Scientist: What surface of the target does this nanobody cover?

Colleague: A patch of helices, loops and strands on a lipocalin/cytosolic fatty-acid binding domain-containing protein from Photinus pyralis. The structures and binding effects, however plausible, are computed rather than measured.

Scientist: The target sequence is: MVQITGKYKLQKCENASEFTNAIGVPAHADKLSDPGLEVNVTLDGKVYTFDYGFTRFRVMLDQEWIEPLIACPVKLKNTAKLDGNTLTVSTTADDGRYGTRVYDFTQKGFVQTLTVMNVTAKRHFARVN

The starting nanobody, numbered sequentially rather than by an antibody scheme, is: QVQLQESGGGLVQAGGSLRLSCAASGYTSSIESMGWYRQAPGKEREFVAAITWDGSTDYADSVKGRFTISRDNAKNTVYLQMNSLKPEDTAVYYCAAAVVRTLGIGYWGQGTQVTVSS

Folding the sequences together gives this model.
């Protein structure tokens, strides 16, 4: 049984350029892979908060939530499921695109697998505390 | 890339006011939100206020009712109106911009010093 809450630091990223291009932010690929990125994960009830310092977002287990997508009138419908040590966030967009964010937690950190349609990137985070 | 330039910091007496500005330049069309954070000596950086592209605002409890975040119509400049300043508000104030919040893609400014004397 792995404690998901805690602080993590990004170690490496695979396929950042293709993924940022696929999600419409190619100018920001270096930030997806930035080894200075830290995230603090907390839990309140069934809601995980991922706090990056300059922003944070919530992942709500067992319920649907909607996010507007900046720069266009597309809304993102999200659901999240925790199965063992794997947190999966599934997203569908109004325009028919879909994607997932999969967090595979271990005692030493997590691997985040990011997928939009047919494009996949991976980020490897190490636990700081 | 995005560059953030803060201005408006300085020295003010307790009870006074300051207005901070943060101008964003570069690849700014994808910015989802902008906000203000502060760091006092020996303390961790803390959230102050944020505004999203749709105009929604959020504030730390310690500044509610005294500070107001706003933006211009172009969405590239945000302001922090700080009223009823206290010595406890003394800190370096940082502007931040989130491009993809869910993935932690974002930028920090260099900071501007605010000093509130008693």

In the first round, binder Ser29 in CDR1 grazes target Ala71. Which way, if any, does p.Ser29Pro move binding?

Colleague: Predicted binding stays put. Proline makes no steady contact, so probably little is at stake here, though binder Tyr27 gains contact with target His28.

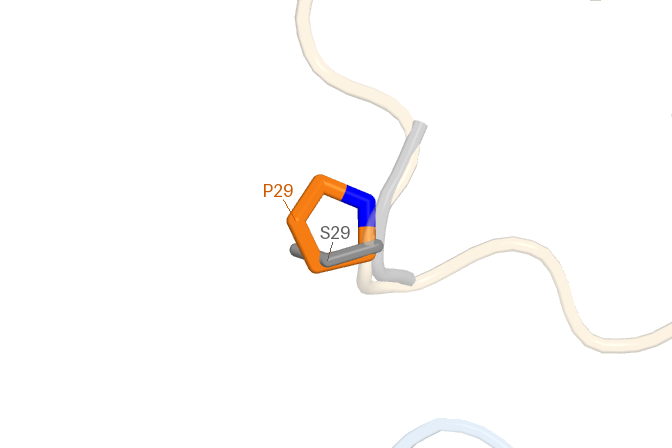
The binder's p.Ser29Pro site, with no target residue near enough to draw; close-ups show old side chains gray, new ones orange and target residues blue. The close-ups each come from a single predicted structure, whose polar contacts are dashed; the text counts only contacts that most of the models share.

Scientist: Binder Ala96 in CDR3 rests against target Phe54. True or false: p.Ala96Leu strengthens binding.

Colleague: False; predicted binding weakens. Leucine touches the same ring, so the contacts don't explain the loss.

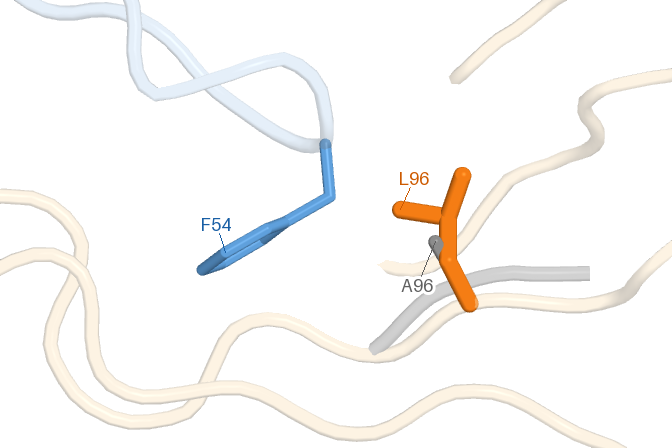
Binder p.Ala96Leu with target Phe54.

Scientist: In CDR3, Gly106 skims target Lys31 and Phe54, while Tyr107 hydrogen-bonds to target His28 and leans on it and Lys31. Is p.Gly106Tyr/p.Tyr107Thr a good idea?

Colleague: A bad one; predicted binding drops sharply, and no reliable bound arrangement emerges. Neither mutation can be blamed separately.

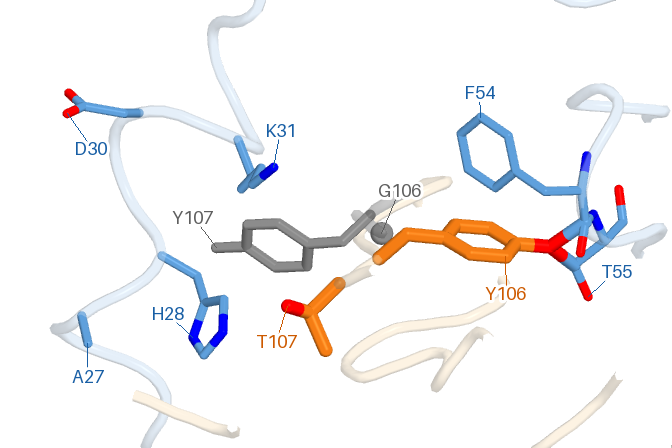
Binder p.Gly106Tyr/p.Tyr107Thr with target Ala27, His28, Asp30, Lys31, Phe54 and Thr55.

Scientist: Does p.Gly106Ser, replacing just that lightly touching glycine, make the binder stickier?

Colleague: No, less sticky in the model. Serine only brushes target Lys31. Binder Ser30 gains a hydrogen bond to target His28, but binder Arg101 loses its bonds to target Thr55 and Arg56, suggesting a shifted loop.

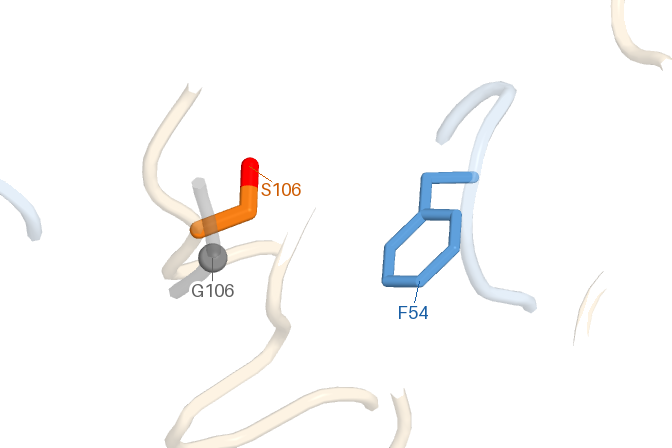
Binder p.Gly106Ser with target Phe54.

Scientist: CDR3's Ile105 sits against target His28, Lys31 and Leu32. Is the target held less tightly after p.Ile105Pro?

Colleague: Yes, less tightly, as predicted. Proline leaves His28, and binder Arg101 loses its bond to target Thr55, despite gains elsewhere. Proline's shorter reach and rigid backbone may fit poorly.

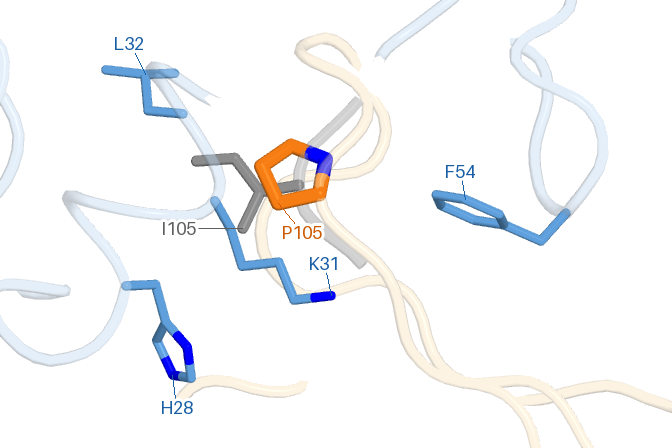
Binder p.Ile105Pro with target His28, Lys31, Leu32 and Phe54.

Scientist: Back to binder Ala96, against target Phe54. Is binding lower or higher after p.Ala96Arg?

Colleague: Lower, by prediction. Arginine hydrogen-bonds to Phe54's backbone, but binder Ala98 and Trp108 lose contact with target Thr55 and Gly53, respectively. The long, charged chain may disturb its neighbours.

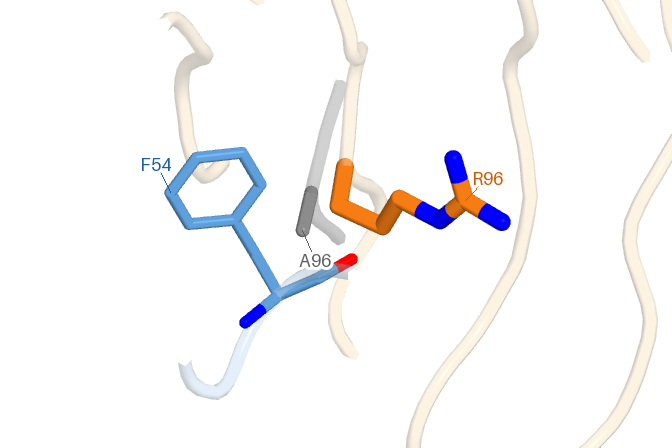
Binder p.Ala96Arg with target Phe54.

Scientist: Which way does p.Gly106Thr move binding, given glycine's faint contact with target Lys31 and Phe54?

Colleague: Neither way, in the model. Threonine packs against Phe54, perhaps offsetting losses: binder Arg101 trades its bonds to target Thr55 and Arg56 for one from its own backbone to Thr55. The working design is still the original.

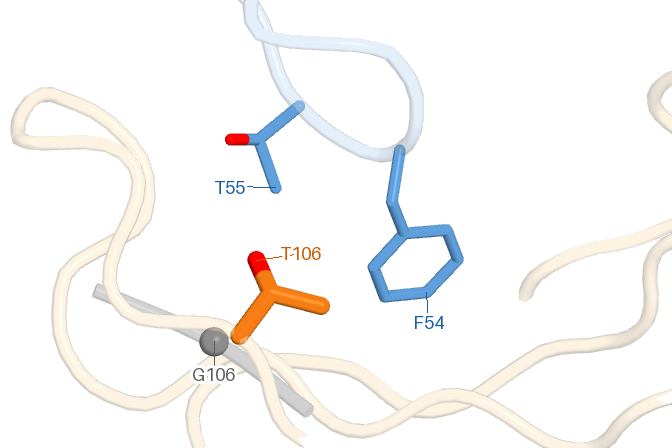
Binder p.Gly106Thr with target Phe54 and Thr55.

Scientist: CDR1's Tyr27 lies against target Ala27. True or false: p.Tyr27Ser strengthens binding.

Colleague: True, predicted binding improves, and this becomes the working design. Serine only grazes target Ala27 and His28, but binder Gln1 gains a backbone-to-backbone hydrogen bond with Ala27. Removing the ring may let the binder's N-terminus approach.

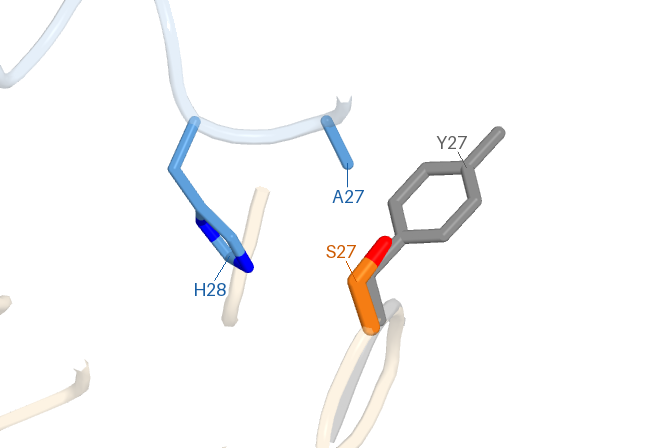
Binder p.Tyr27Ser with target Ala27 and His28.

Scientist: Binder Arg101 in CDR3 packs against target Thr55, hydrogen-bonding to it and to target Arg56's backbone. Good idea or bad: p.Arg101Ser?

Colleague: Neither; computed binding holds steady, so arginine stays. Serine keeps the Thr55 contacts, suggesting a small polar group suffices. New bonds from binder Gln1 to target Asp30 and binder Thr102 to target Arg101 may offset losing Arg56.

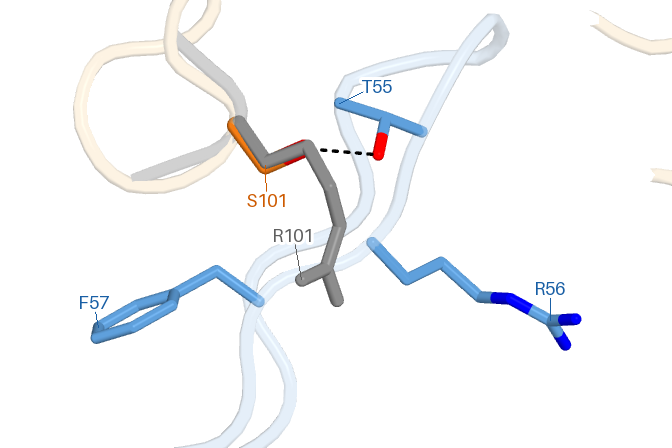
Binder p.Arg101Ser with target Thr55, Arg56 and Phe57.

Scientist: In CDR3, Ala98 touches target Phe54 and Thr55. Thr102 touches target Phe57 and Arg101, and its backbone bonds to target Tyr52. Does p.Ala98Thr/p.Thr102Ser make the binder stickier?

Colleague: Yes, predicted stickier, and both join the working design. Thr98 adds a hydrogen bond to target Phe54's backbone, Ser102 adds bonds to target Glu67 and Arg101, and binder Arg101 settles against target Arg56 and Phe57. Better polar pairing may explain it, but neither mutation earns the credit alone.

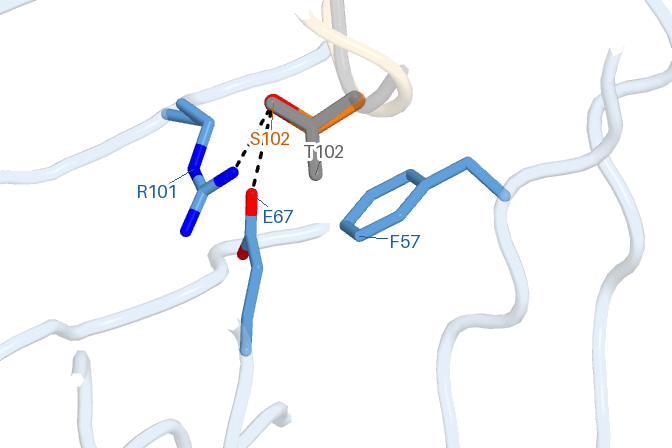
Binder p.Thr102Ser with target Phe57, Glu67 and Arg101.

Scientist: Binder Tyr107 bonds to target His28 and lies against it and Lys31. Is the target held less tightly after p.Tyr107Arg?

Colleague: Yes, less tightly in the model. Arginine keeps the hydrogen bond and forms a salt bridge with target Asp30, but loses the packing on His28 and brings positive charge near Lys31. Those costs probably dominate.

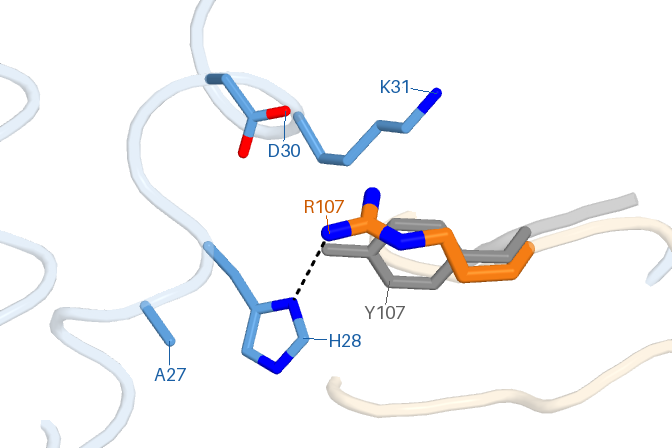
Binder p.Tyr107Arg with target Ala27, His28, Asp30 and Lys31.

Scientist: CDR3's Leu103 nestles against target Leu32 and Leu114, its backbone bonded to target Arg123. Is binding lower or higher after p.Leu103Tyr?

Colleague: Essentially the same, by prediction, so leucine stays. Tyrosine keeps those contacts and reaches target Phe19, Ile23 and Arg101, while binder Ser30 leaves target Ala71. This largely hydrophobic pocket seems to accept a ring without rewarding it.

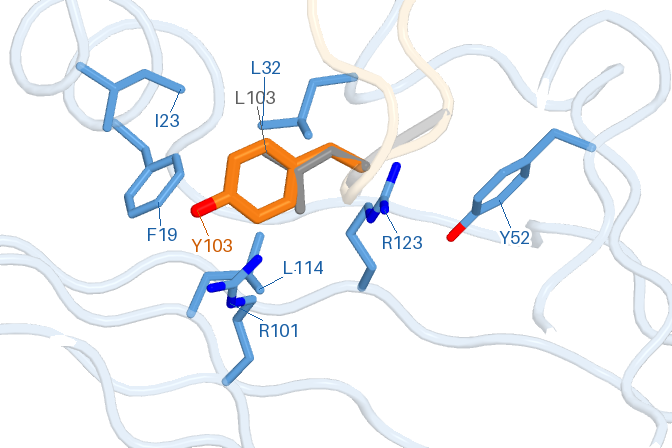
Binder p.Leu103Tyr with target Phe19, Ile23, Leu32, Tyr52, Arg101, Leu114 and Arg123.

Scientist: CDR3's Val100 meets target Val25. Which way does p.Val100His move binding?

Colleague: Downward, in the prediction. Histidine loses Val25 and merely brushes target Ile23, while binder Arg101 loses its bond to target Arg56. A polar ring probably suits this greasy spot poorly.

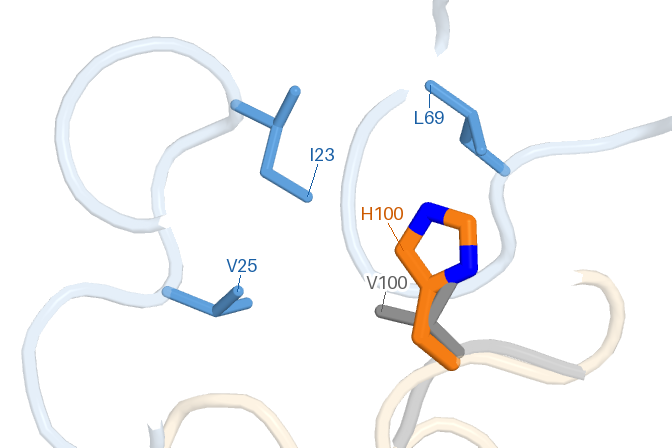
Binder p.Val100His with target Ile23, Val25 and Leu69.

Scientist: Binder Ala96 now only grazes target Phe54. True or false: p.Ala96Phe strengthens binding.

Colleague: False; computed binding is essentially unchanged, and alanine stays. The rings pack together, but binder framework Tyr37 loses its bond to Phe54's backbone, perhaps an even trade. Bulk alone evidently can't explain the leucine and arginine results.

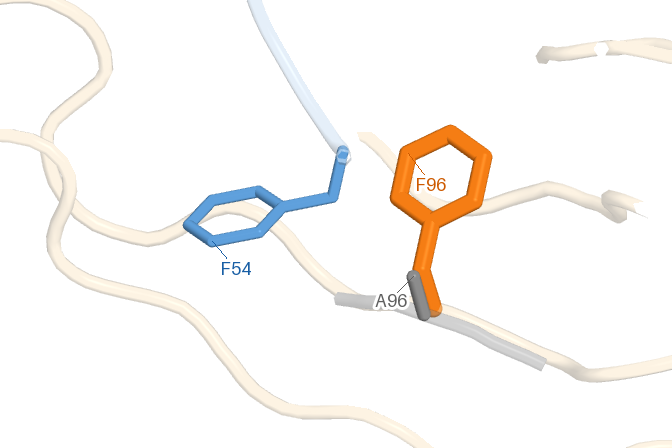
Binder p.Ala96Phe with target Phe54.

Scientist: Binder Ser102 touches target Phe57 and bonds to target Tyr52, Glu67 and Arg101. Good idea or bad: p.Ser102Gly?

Colleague: Good; predicted affinity rises, and glycine enters the working design. It gives up Tyr52 and Phe57 but bonds to Glu67 and Arg101 through its backbone, while binder Glu32 gains contact with target Pro68. Glycine's flexibility may let the backbone meet those charged groups more comfortably.

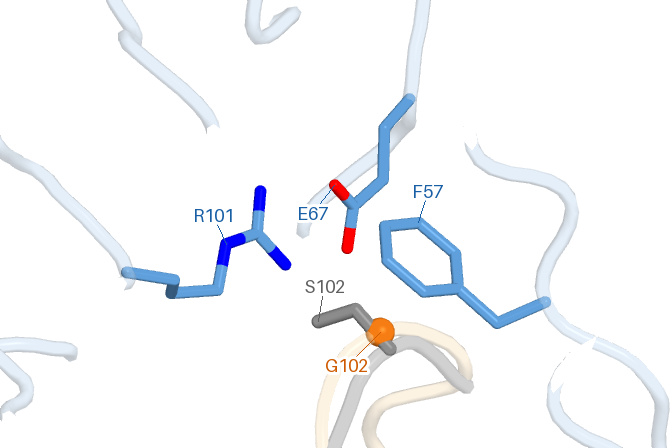
Binder p.Ser102Gly with target Phe57, Glu67 and Arg101.

Scientist: CDR3's Val99 rests on target His28. Does p.Val99Leu make the binder stickier?

Colleague: No, about equally sticky in the model, so valine stays. Leucine makes the same contact, and its extra length apparently adds nothing.

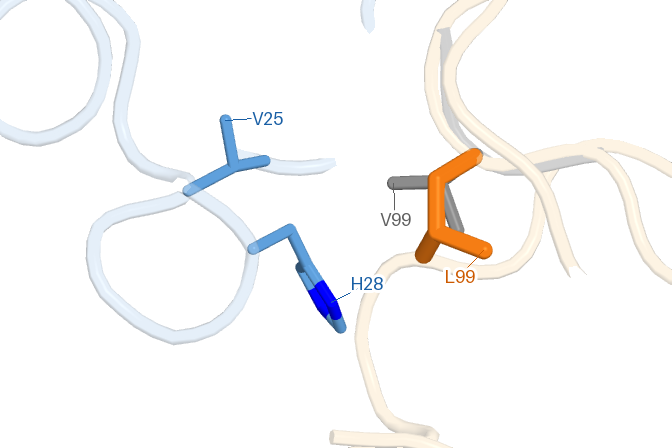
Binder p.Val99Leu with target Val25 and His28.

Scientist: Binder Gly106 still skims target Lys31 and Phe54. Is the target held less tightly after p.Gly106His?

Colleague: Yes, predicted binding loosens. Histidine's backbone bonds to Lys31, but binder Ser27, Tyr37 and Arg101 lose bonds to target His28, Phe54 and Thr55, respectively. New contacts elsewhere apparently don't repay that rearrangement.

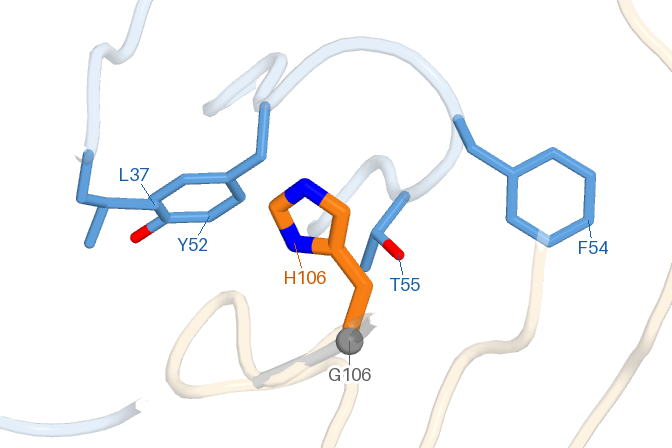
Binder p.Gly106His with target Leu37, Tyr52, Phe54 and Thr55.

Scientist: And is binding lower or higher after p.Gly106Leu at that same glycine?

Colleague: Lower, as computed. Leucine only brushes target Lys31, Leu37, Tyr52, Phe54 and Thr55. Binder Phe47 and Ala50 gain contact with Phe54, but binder Thr98 stops packing on it, and the Ser27 and Tyr37 bonds go again. Side chains here seem to rearrange the interface, with only threonine breaking even.

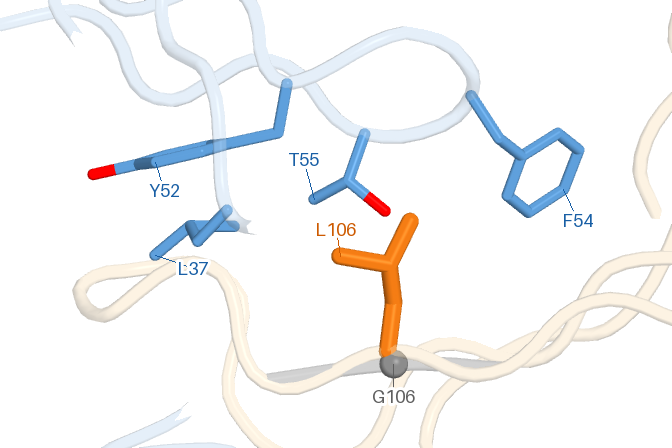
Binder p.Gly106Leu with target Leu37, Tyr52, Phe54 and Thr55.

Scientist: Which design comes out best overall?

Colleague: The one carrying p.Tyr27Ser/p.Ala98Thr/p.Thr102Gly, predicted to bind far better than the start, with a confidently modelled interface: QVQLQESGGGLVQAGGSLRLSCAASGSTSSIESMGWYRQAPGKEREFVAAITWDGSTDYADSVKGRFTISRDNAKNTVYLQMNSLKPEDTAVYYCAATVVRGLGIGYWGQGTQVTVSS

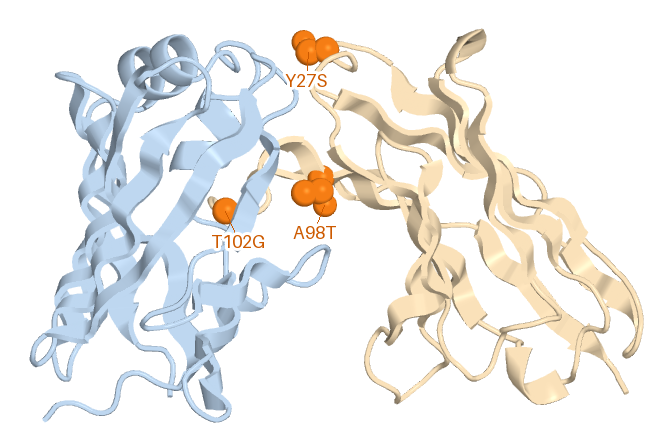
The whole final complex, target pale blue and binder pale orange, with side chains that differ from the start as orange spheres.

Scientist: So what does this target want from a binder?

Colleague: The predictions favor an interface carried mainly by CDR3. That means nonpolar side chains at binder 100, against target Val25 and Leu69, and at 105, against target His28 and Leu32. Leucine or tyrosine at 103 fills the pocket by target Leu114, and Tyr107 lies against target His28 and Lys31. Binder Tyr37, Thr98 and Trp108 surround target Phe54, while binder Glu32 and Trp53 cover target Pro68 and Ile70.

They also favor serine at binder 27, a hydrogen-bonding side chain at 101 facing target Thr55, and glycine at 102, whose backbone meets target Glu67 and Arg101. They disfavor leucine or arginine at binder 96, histidine at 100, proline at 105, arginine at 107 and most tested replacements for Gly106. Added contacts often bring no predicted gain, especially when they cost existing ones.